# Editing a minibinder against a Zhouia GNAT acetyltransferase

The target was a GNAT family acetyltransferase from Zhouia, possibly a single domain of the full protein. The site in question spanned several strands and their neighbouring loops.

Target sequence: MKYLTDILKLSTLRTQDHRQLFQLMKQIYPPVYKHLWPDEGERYLNLLYNPENFKKELANPNSKYYLIWYGSEAIGILRVLLNEALHECNDIKSVKLQRIYLSPSVQGKGIGKQLIQWVEKEFCSQQETILWLEAMDTQQAALNFYQKMEFEIVNHFKFNSEFMKDEYRGMYTMVKKIKK

Starting 72-residue minibinder: MSILDELLELIDENMDEKKQNQLRIVANAAALSGKHEEIFREFIEYLRSGGAGDPERTREIARKMLAAMLAS

Folding the sequences together gives this model.
């Protein structure tokens, strides 16, 4: 268990945690994201959070994948990809915030800020690092949050998925430089 | 027109779609540094000379752009 505060904690996901992960994502993803998909996200959840994909993701040595706990309640997930390059340049350390999903029930508690600060300290403090993410261009609250956290937009592109509604495919790439 | 806008237009005109996306990211990142002007002029000259077909040179310039971001 990794403690960010007395009440905010992370546990490393293990293969045996798949059922808990899937149940949590079925609970917390649709209230926020079902409108992106004609099927309310059912295909997305089954493609990304099935047992085979979960096992594959855990086998990746650059994947750091966690349940987020607030007190005794699991409230979200965090997945960080170490050495995930923005470009072919292998000698520039880049870390991707690939998944950060929080239960709507914990909004307004500063949890997102604490998570990003923990990622910076844990994975980005030993050398100069580019911390980056992809955010939907329709998620203004998330964009405002990332800009407050000093991320900057460096690209705008359309996500290539025939299963997502066309009007929601716009994405920003955002970066933050972490100094040693 | 800014030197960044000029570079982005040349990237769009001279690179395939995959390279465009990669290079736009590093050019925009380098522009955040404020130390990008010399590198952008180098890349603009390279693209205008018809050199866009040399992947090793393109990678070298991309590395310089990312390094400029980190130096700021």
């Amino acid at each position: 268990m990794k403690y960010l505060t007395d009440i905010l904690k992370l546990s490393t996901l293990r293969t045996q945690d798949h059922r808990q992960l899937f149940q949590l994502m079925k609970q917390i993803y649709p209230p926020v994201y079902k409108h992106l998909w004609p099927d309310e996200g059912e295909r997305y959840l089954n493609l990304l959070y099935n047992p085979e994909n979960f096992k594959k993701e855990l086998a990746n040595p650059n994947s750091k994948y966690y349940l987020i706990w607030y007190g005794s309640e699991a409230i979200g997930i965090l997945r960080v990809l170490l050495n995930e390059a923005l470009h072919e340049c292998n000698d520039i350390k880049s870390v991707k915030l690939q998944r950060i999903y929080l239960s709507p029930s914990v909004q307004g508690k500063g949890i997102g800020k604490q998570l990003i600060q923990w990622v910076e300290k844990e994975f980005c403090s030993q050398q100069e690092t580019i911390l980056w993410l992809e955010a939907m261009d329709t998620q203004q609250a998330a964009l405002n949050f990332y800009q407050k956290m000093e991320f900057e937009i460096v690209n705008h592109f359309k996500f290539n998925s025939e299963f997502m509604k066309d009007e929601y495919r716009g994405m920003y790439t955002m970066v933050k430089k972490i100094k040693k | 027109m800014s030197i960044l806008d000029e570079l982005l237009e040349l990237i769009d005109e001279n690179m395939d779609e995959k390279k465009q996306n990669q290079l736009r990211i590093v050019a925009n990142a380098a522009a955040l540094s404020g130390k990008h002007e010399e590198i952008f002029r180098e890349f603009i000259e390279y693209l205008r000379s018809g050199g866009a077909g040399d992947p090793e040179r393109t990678r070298e310039i991309a590395r310089k752009m990312l390094a400029a971001m980190l130096a700021s």

Every structure and outcome here reflected a computed view of the interface, and none was a laboratory measurement. The starting design had no reliable binding pose. Each mutant was made from, and compared with, the best design so far, called the parent sequence.

## 1. A67E/M69K

With A67E/M69K, the modelled interface deteriorated. Both edits put charges on binder helix 4, but neither version docked convincingly, so no contacts could explain the difference. The starting design remained the parent sequence.

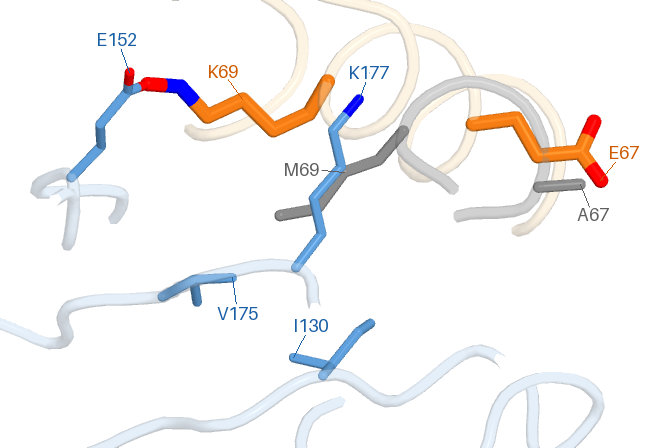
M69K and A67E near target Ile130, Glu152, Val175 and Lys177, with old side chains gray, new ones orange and target residues blue. In every panel, a dashed line is a polar contact in that particular model; some don't hold up in repeat predictions, and the text doesn't count them.

## 2. K19E/M69W

K19E/M69W greatly improved predicted binding. A credible pose appeared, with binder Trp69 on helix 4 lying against target Ile130, Val175 and Lys177, and its backbone hydrogen bonding to Lys177. A broad indole ring suits such a patch of branched side chains and lysine methylenes.

Binder Glu19, on helix 2, had no consistent partner. Tryptophan therefore seemed the likelier cause, though the edits were not separated. Both were carried forward.

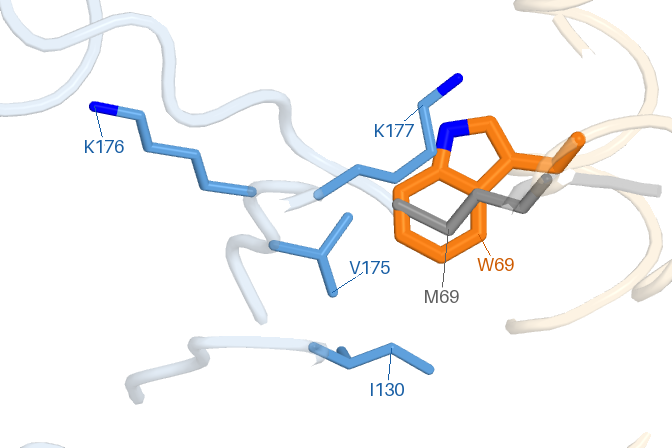
M69W beside target Ile130, Val175, Lys176 and Lys177.

## 3. I25M/A62N/L70I

The modelled interface deteriorated sharply with I25M/A62N/L70I, and the pose became unreliable. In the parent sequence, binder Ile25 had rested on target Leu86 and Asn155, Ala62 had grazed target His87, and Leu70 had nestled among target Ile92, Ile130 and Lys177. Altered shape or added polarity could have spoiled any of these fits. The mutant was dropped.

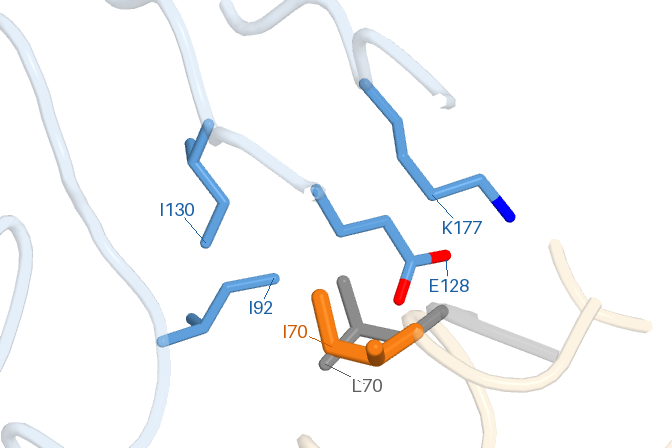
L70I with target Ile92, Glu128, Ile130 and Lys177.

## 4. N28Q/A29R

N28Q/A29R strongly reduced predicted binding and left no dependable pose. On helix 2, binder Asn28 had sat against target Val154 and hydrogen bonded to its backbone, while Ala29 had just reached the same valine. Glutamine's extra methylene may have misplaced the amide, or arginine may have been too large and polar beside the valine. Neither edit was kept.

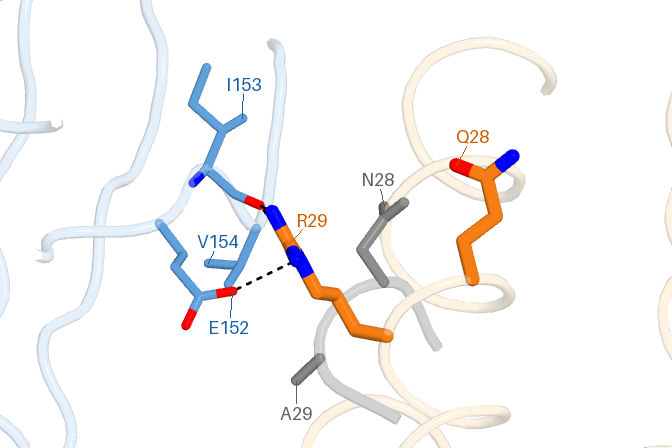
N28Q and A29R near target Glu152, Ile153 and Val154.

## 5. N21K/R63Y

Predicted binding was reduced for N21K/R63Y. Binder Lys21 formed a salt bridge with target Glu134, where asparagine had only brushed target Asn155 and Phe157. On helix 4, Tyr63 kept arginine's contact with target Cys89 and added Ile92.

However, binder Lys18 lost its salt bridge to target Glu88, and binder Gln22 lost its hydrogen bonds to target His87 and Glu88. Those losses along the loop may have outweighed the gains. The parent sequence stood.

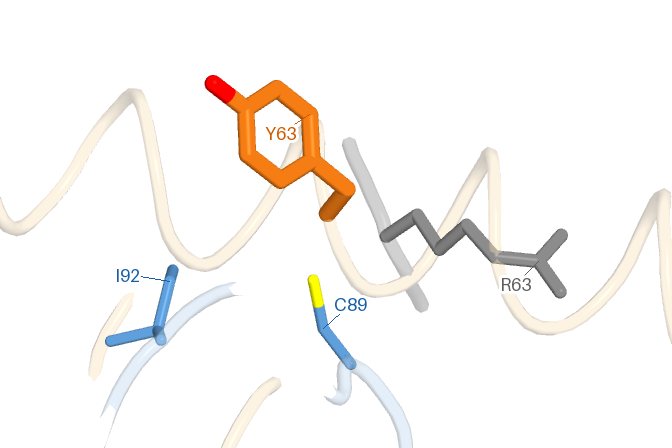
R63Y alongside target Cys89 and Ile92.

## 6. R63E/L70R

R63E/L70R made the modelled interface deteriorate. Binder Glu63 still met target Cys89. Binder Arg70 formed salt bridges with target Asp91 and Glu128 and stayed against Ile92, but gave up leucine's contacts with Ile130 and Lys177. Exposed charge pairs were perhaps poor compensation for nonpolar packing, although Glu63 could also have been unfavourable near that acidic loop. Both edits were discarded.

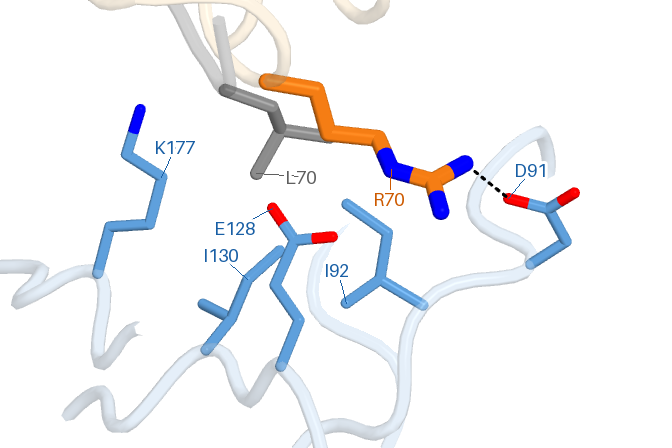
L70R among target Asp91, Ile92, Glu128, Ile130 and Lys177.

## 7. I25F/W69E

For I25F/W69E, predicted binding was greatly reduced, and no trustworthy pose remained. Binder Glu69 placed a carboxylate where the indole had covered target Ile130 and Val175. Binder Phe25 brought a bulky ring to isoleucine's place by target Leu86 and Asn155. Either could have been enough, and the parent sequence was retained.

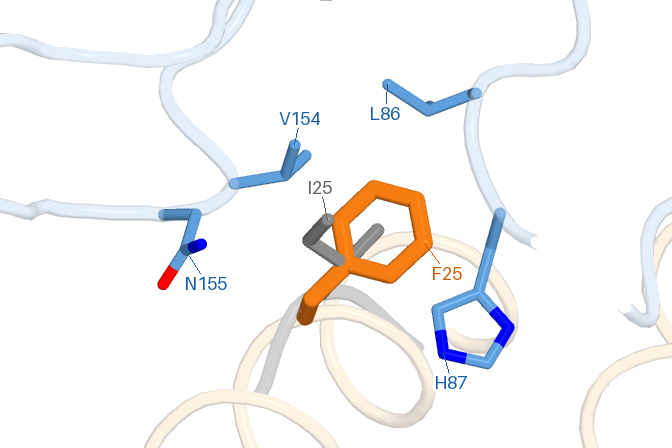
I25F near target Leu86, His87, Val154 and Asn155.

## 8. R24F/L32F/L70V

R24F/L32F/L70V caused a large deterioration in the modelled interface, which no longer settled into a clear pose. Binder Arg24 had lightly touched target Val154 and Asn155, and Leu32 had leaned on target Glu152. Rings may have fitted poorly there, while valine at binder position 70 may have fallen short of target Ile92 and Ile130. None was kept.

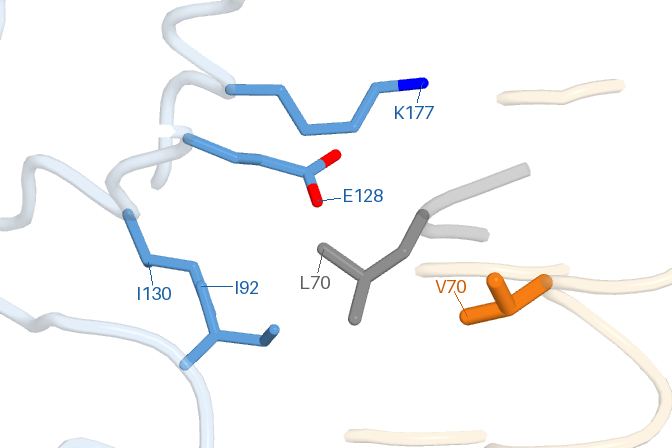
L70V laid onto the parent sequence's pose, with target Ile92, Glu128, Ile130 and Lys177.

## 9. I11V/N21R/A29I

I11V/N21R/A29I improved predicted binding. Binder Ile29 pressed against target Val154 and Val175, where alanine had scarcely reached Val154. Filling that nonpolar gap was the most plausible benefit, since binder Val11 on helix 1 and Arg21 made no persistent target contacts, but it was not tested alone.

Elsewhere, binder Leu23 and Ala62 settled onto target His87, while binder Gln22 lost its loop hydrogen bonds. This mutant became the parent sequence.

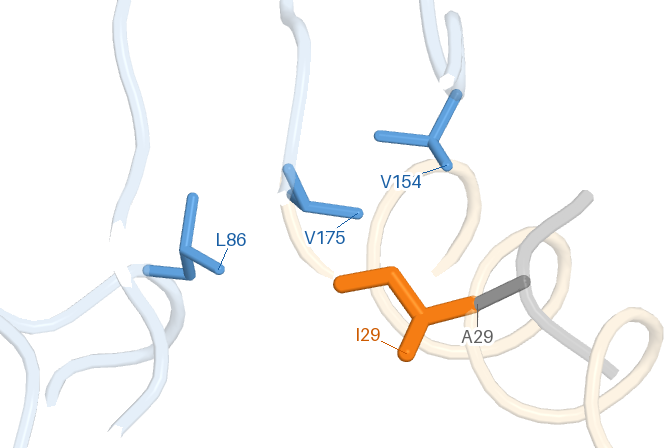
A29I with target Leu86, Val154 and Val175.

## 10. L23M/V26P/A67P

With L23M/V26P/A67P, the modelled interface deteriorated badly and docking became uncertain. Binder Leu23 and Val26 had both lain against target His87, and Ala67 had skimmed target Ile92. Proline lacks the amide hydrogen that a helix needs, so the prolines probably distorted helices 2 and 4, obscuring any effect of methionine. The mutant was set aside.

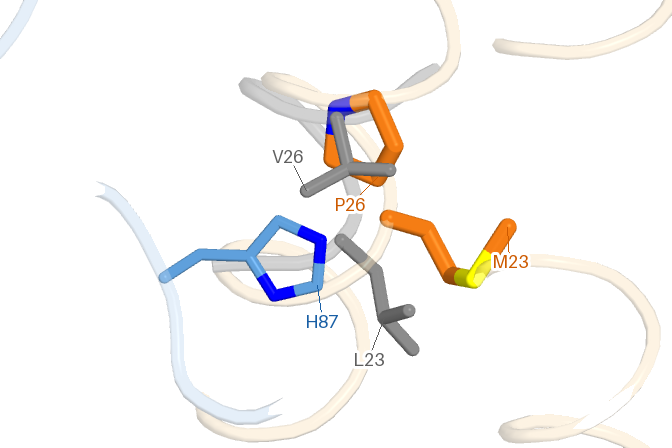
V26P and L23M around target His87.

## 11. I25T

Predicted binding was improved by I25T alone. Binder Ile25 had been in contact with target Leu86 and Asn155, whereas threonine hydrogen bonded to Asn155. Its smaller branched side chain carries a hydroxyl, a good match for an amide.

Binder Arg21 also gained a backbone hydrogen bond to target Asn155 and contact with Phe157. Binder Glu19 moved against target His87 as Val26 left it, suggesting that helix 2 had reseated. The edit was carried forward.

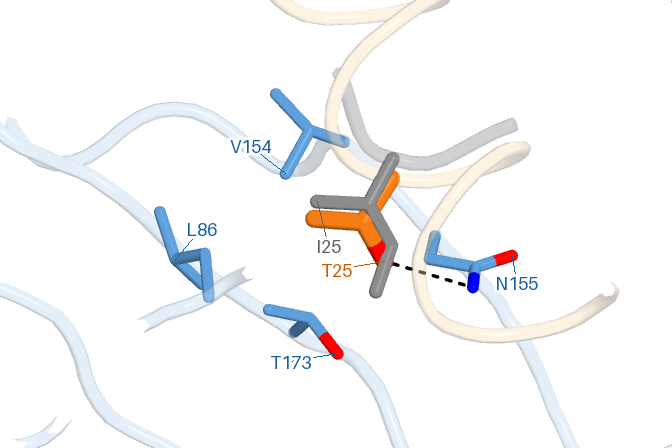
I25T beside target Leu86, Val154, Asn155 and Thr173.

## 12. A62L/S72N

A62L/S72N markedly reduced predicted binding. Binder Leu62 lost alanine's contact with target His87, and binder Glu19 and Leu23 also came off that histidine, perhaps because leucine crowded the space. At the binder's tail, Ser72 had hydrogen bonded to target Lys177 through both backbone and side chain, while Asn72 offered only a backbone bond to target Lys179. The parent sequence stayed.

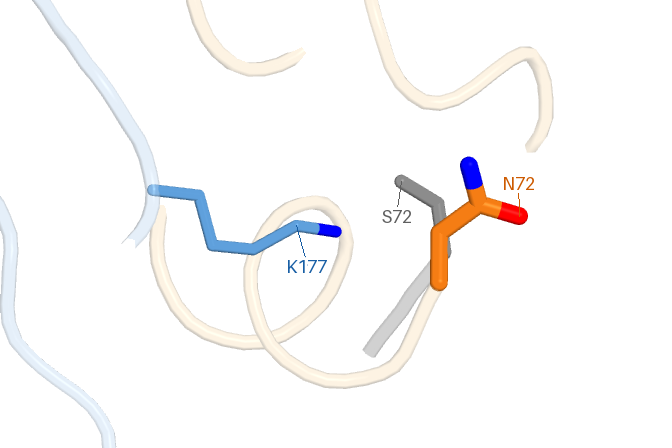
S72N next to target Lys177.

## 13. L32V

The single edit L32V made the modelled interface deteriorate severely. Binder Leu32 had rested on target Glu152, which valine hardly reached. More distant contacts also went, including binder Leu70 with target Ile130 and the backbone bond from binder Ser72 to target Lys177. Leucine's reach, and possibly its greater preference for helices, apparently helped to seat the whole binder. It was retained.

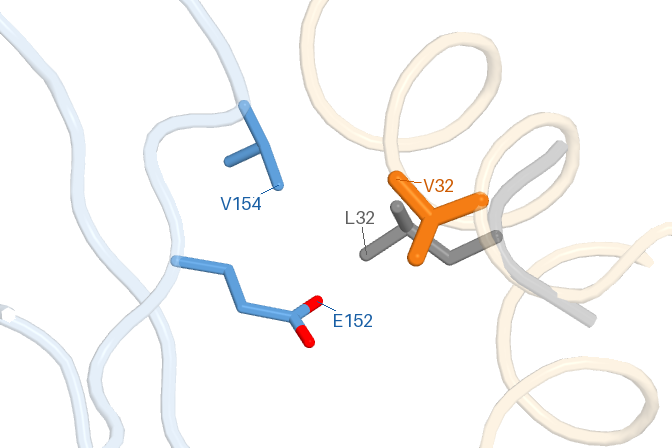
L32V with target Glu152 and Val154.

## 14. E19K/T25A/Y46H

Under E19K/T25A/Y46H, predicted binding was reduced. Binder Ala25 still touched target Asn155 but had no hydroxyl to bond with it. Binder Lys19 lost glutamate's hydrogen bond and packing with target His87, and only brushed Glu88. Position 46, on binder helix 3, stayed out of the interface. The missing hydrogen bonds were a reasonable explanation, and the mutant was dropped.

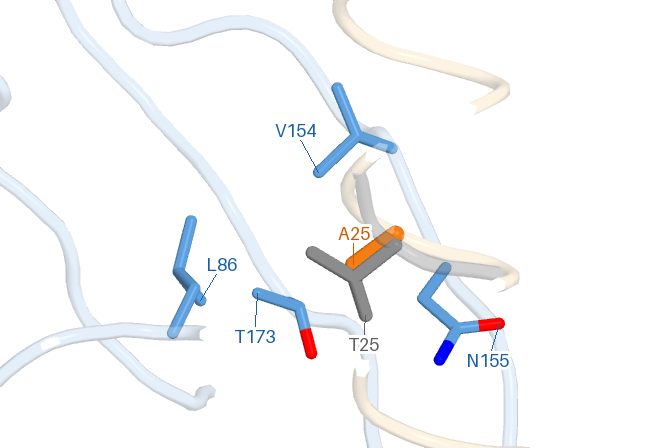
T25A near target Leu86, Val154, Asn155 and Thr173.

## 15. R21E/L70Y

The modelled interface deteriorated substantially with R21E/L70Y. Binder Tyr70 spread onto target Glu128, Thr129, Ile178 and Lys179 and made new hydrogen bonds to the target backbone, but lost leucine's contact with Ile130. Binder Glu21 held neither target Asn155 nor Phe157, and binder Glu19 and Leu23 left target His87. Broader contact at one end evidently did not make up for the losses, so neither edit was kept.

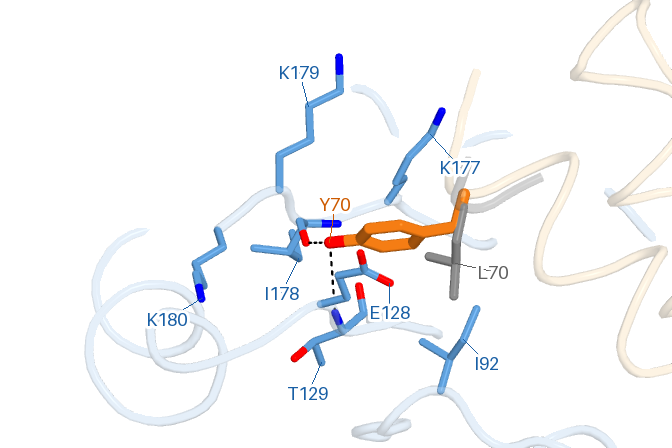
L70Y among target Ile92, Glu128, Thr129 and Lys177 through Lys180.

## 16. R21L/Q22E

R21L/Q22E improved the modelled interface. Binder Leu21 preserved arginine's backbone hydrogen bond to target Asn155 and its contact with Phe157, and Glu22 lay against target His87 as glutamine had. Binder Arg63 gained contact with target Cys89, while Glu19 stopped packing against His87 but still hydrogen bonded to it.

These small shifts did not clearly explain the gain, though leucine may have been a better partner for the phenyl ring. Both edits were kept.

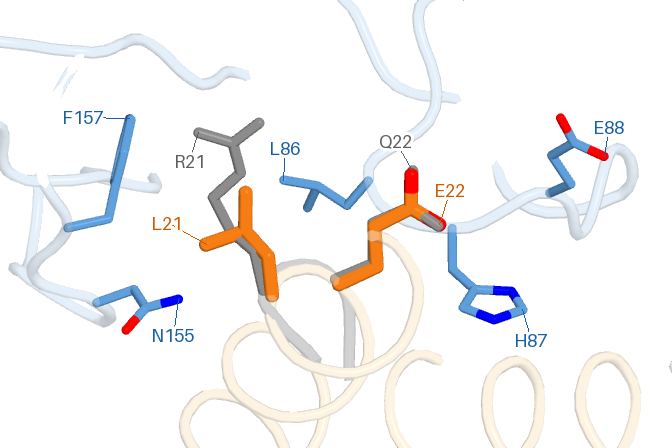
R21L and Q22E with target Leu86, His87, Glu88, Asn155 and Phe157.

## What the target wants from a binder

Mutant 16 was the best design overall, with a confidently modelled interface and greatly improved predicted binding relative to the start. It carried I11V/K19E/N21L/Q22E/I25T/A29I/M69W.

Final sequence: MSILDELLELVDENMDEKEQLELRTVANIAALSGKHEEIFREFIEYLRSGGAGDPERTREIARKMLAAWLAS

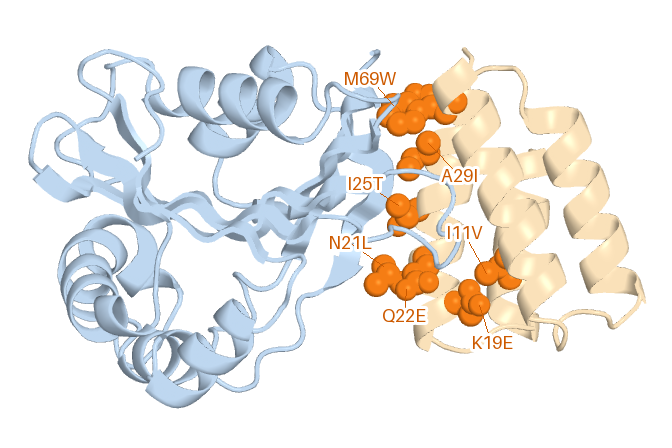
The final complex, with the target pale blue, the binder pale orange and side chains that differ from the start as orange spheres.

On binder helix 4, the predictions favoured a large aromatic, Trp69, over target Ile130, Val175 and Lys177, with Leu70 against target Ile92 and Ile130. Binder Ser72 added hydrogen bonds to target Lys177 and Lys179, and Arg63 paired with target Asp91.

On helix 2, they favoured nonpolar Ile29 on target Val154 and Val175, Leu32 reaching target Glu152, and Leu21 on target Phe157. Compact polar side chains sat between them, with Thr25 bonding to target Asn155 and Asn28 to the backbone of target Val154. Binder Glu19, Glu22, Leu23 and a small Ala62 surrounded target His87.

The clearest thing to avoid was shortening binder Leu32 to valine. With the caveat that these edits came in combinations, the predictions also disfavoured charge at binder positions 29, 69 and 70, bulk at 25 and 62, other replacements for Leu70, and proline within the contacting helices.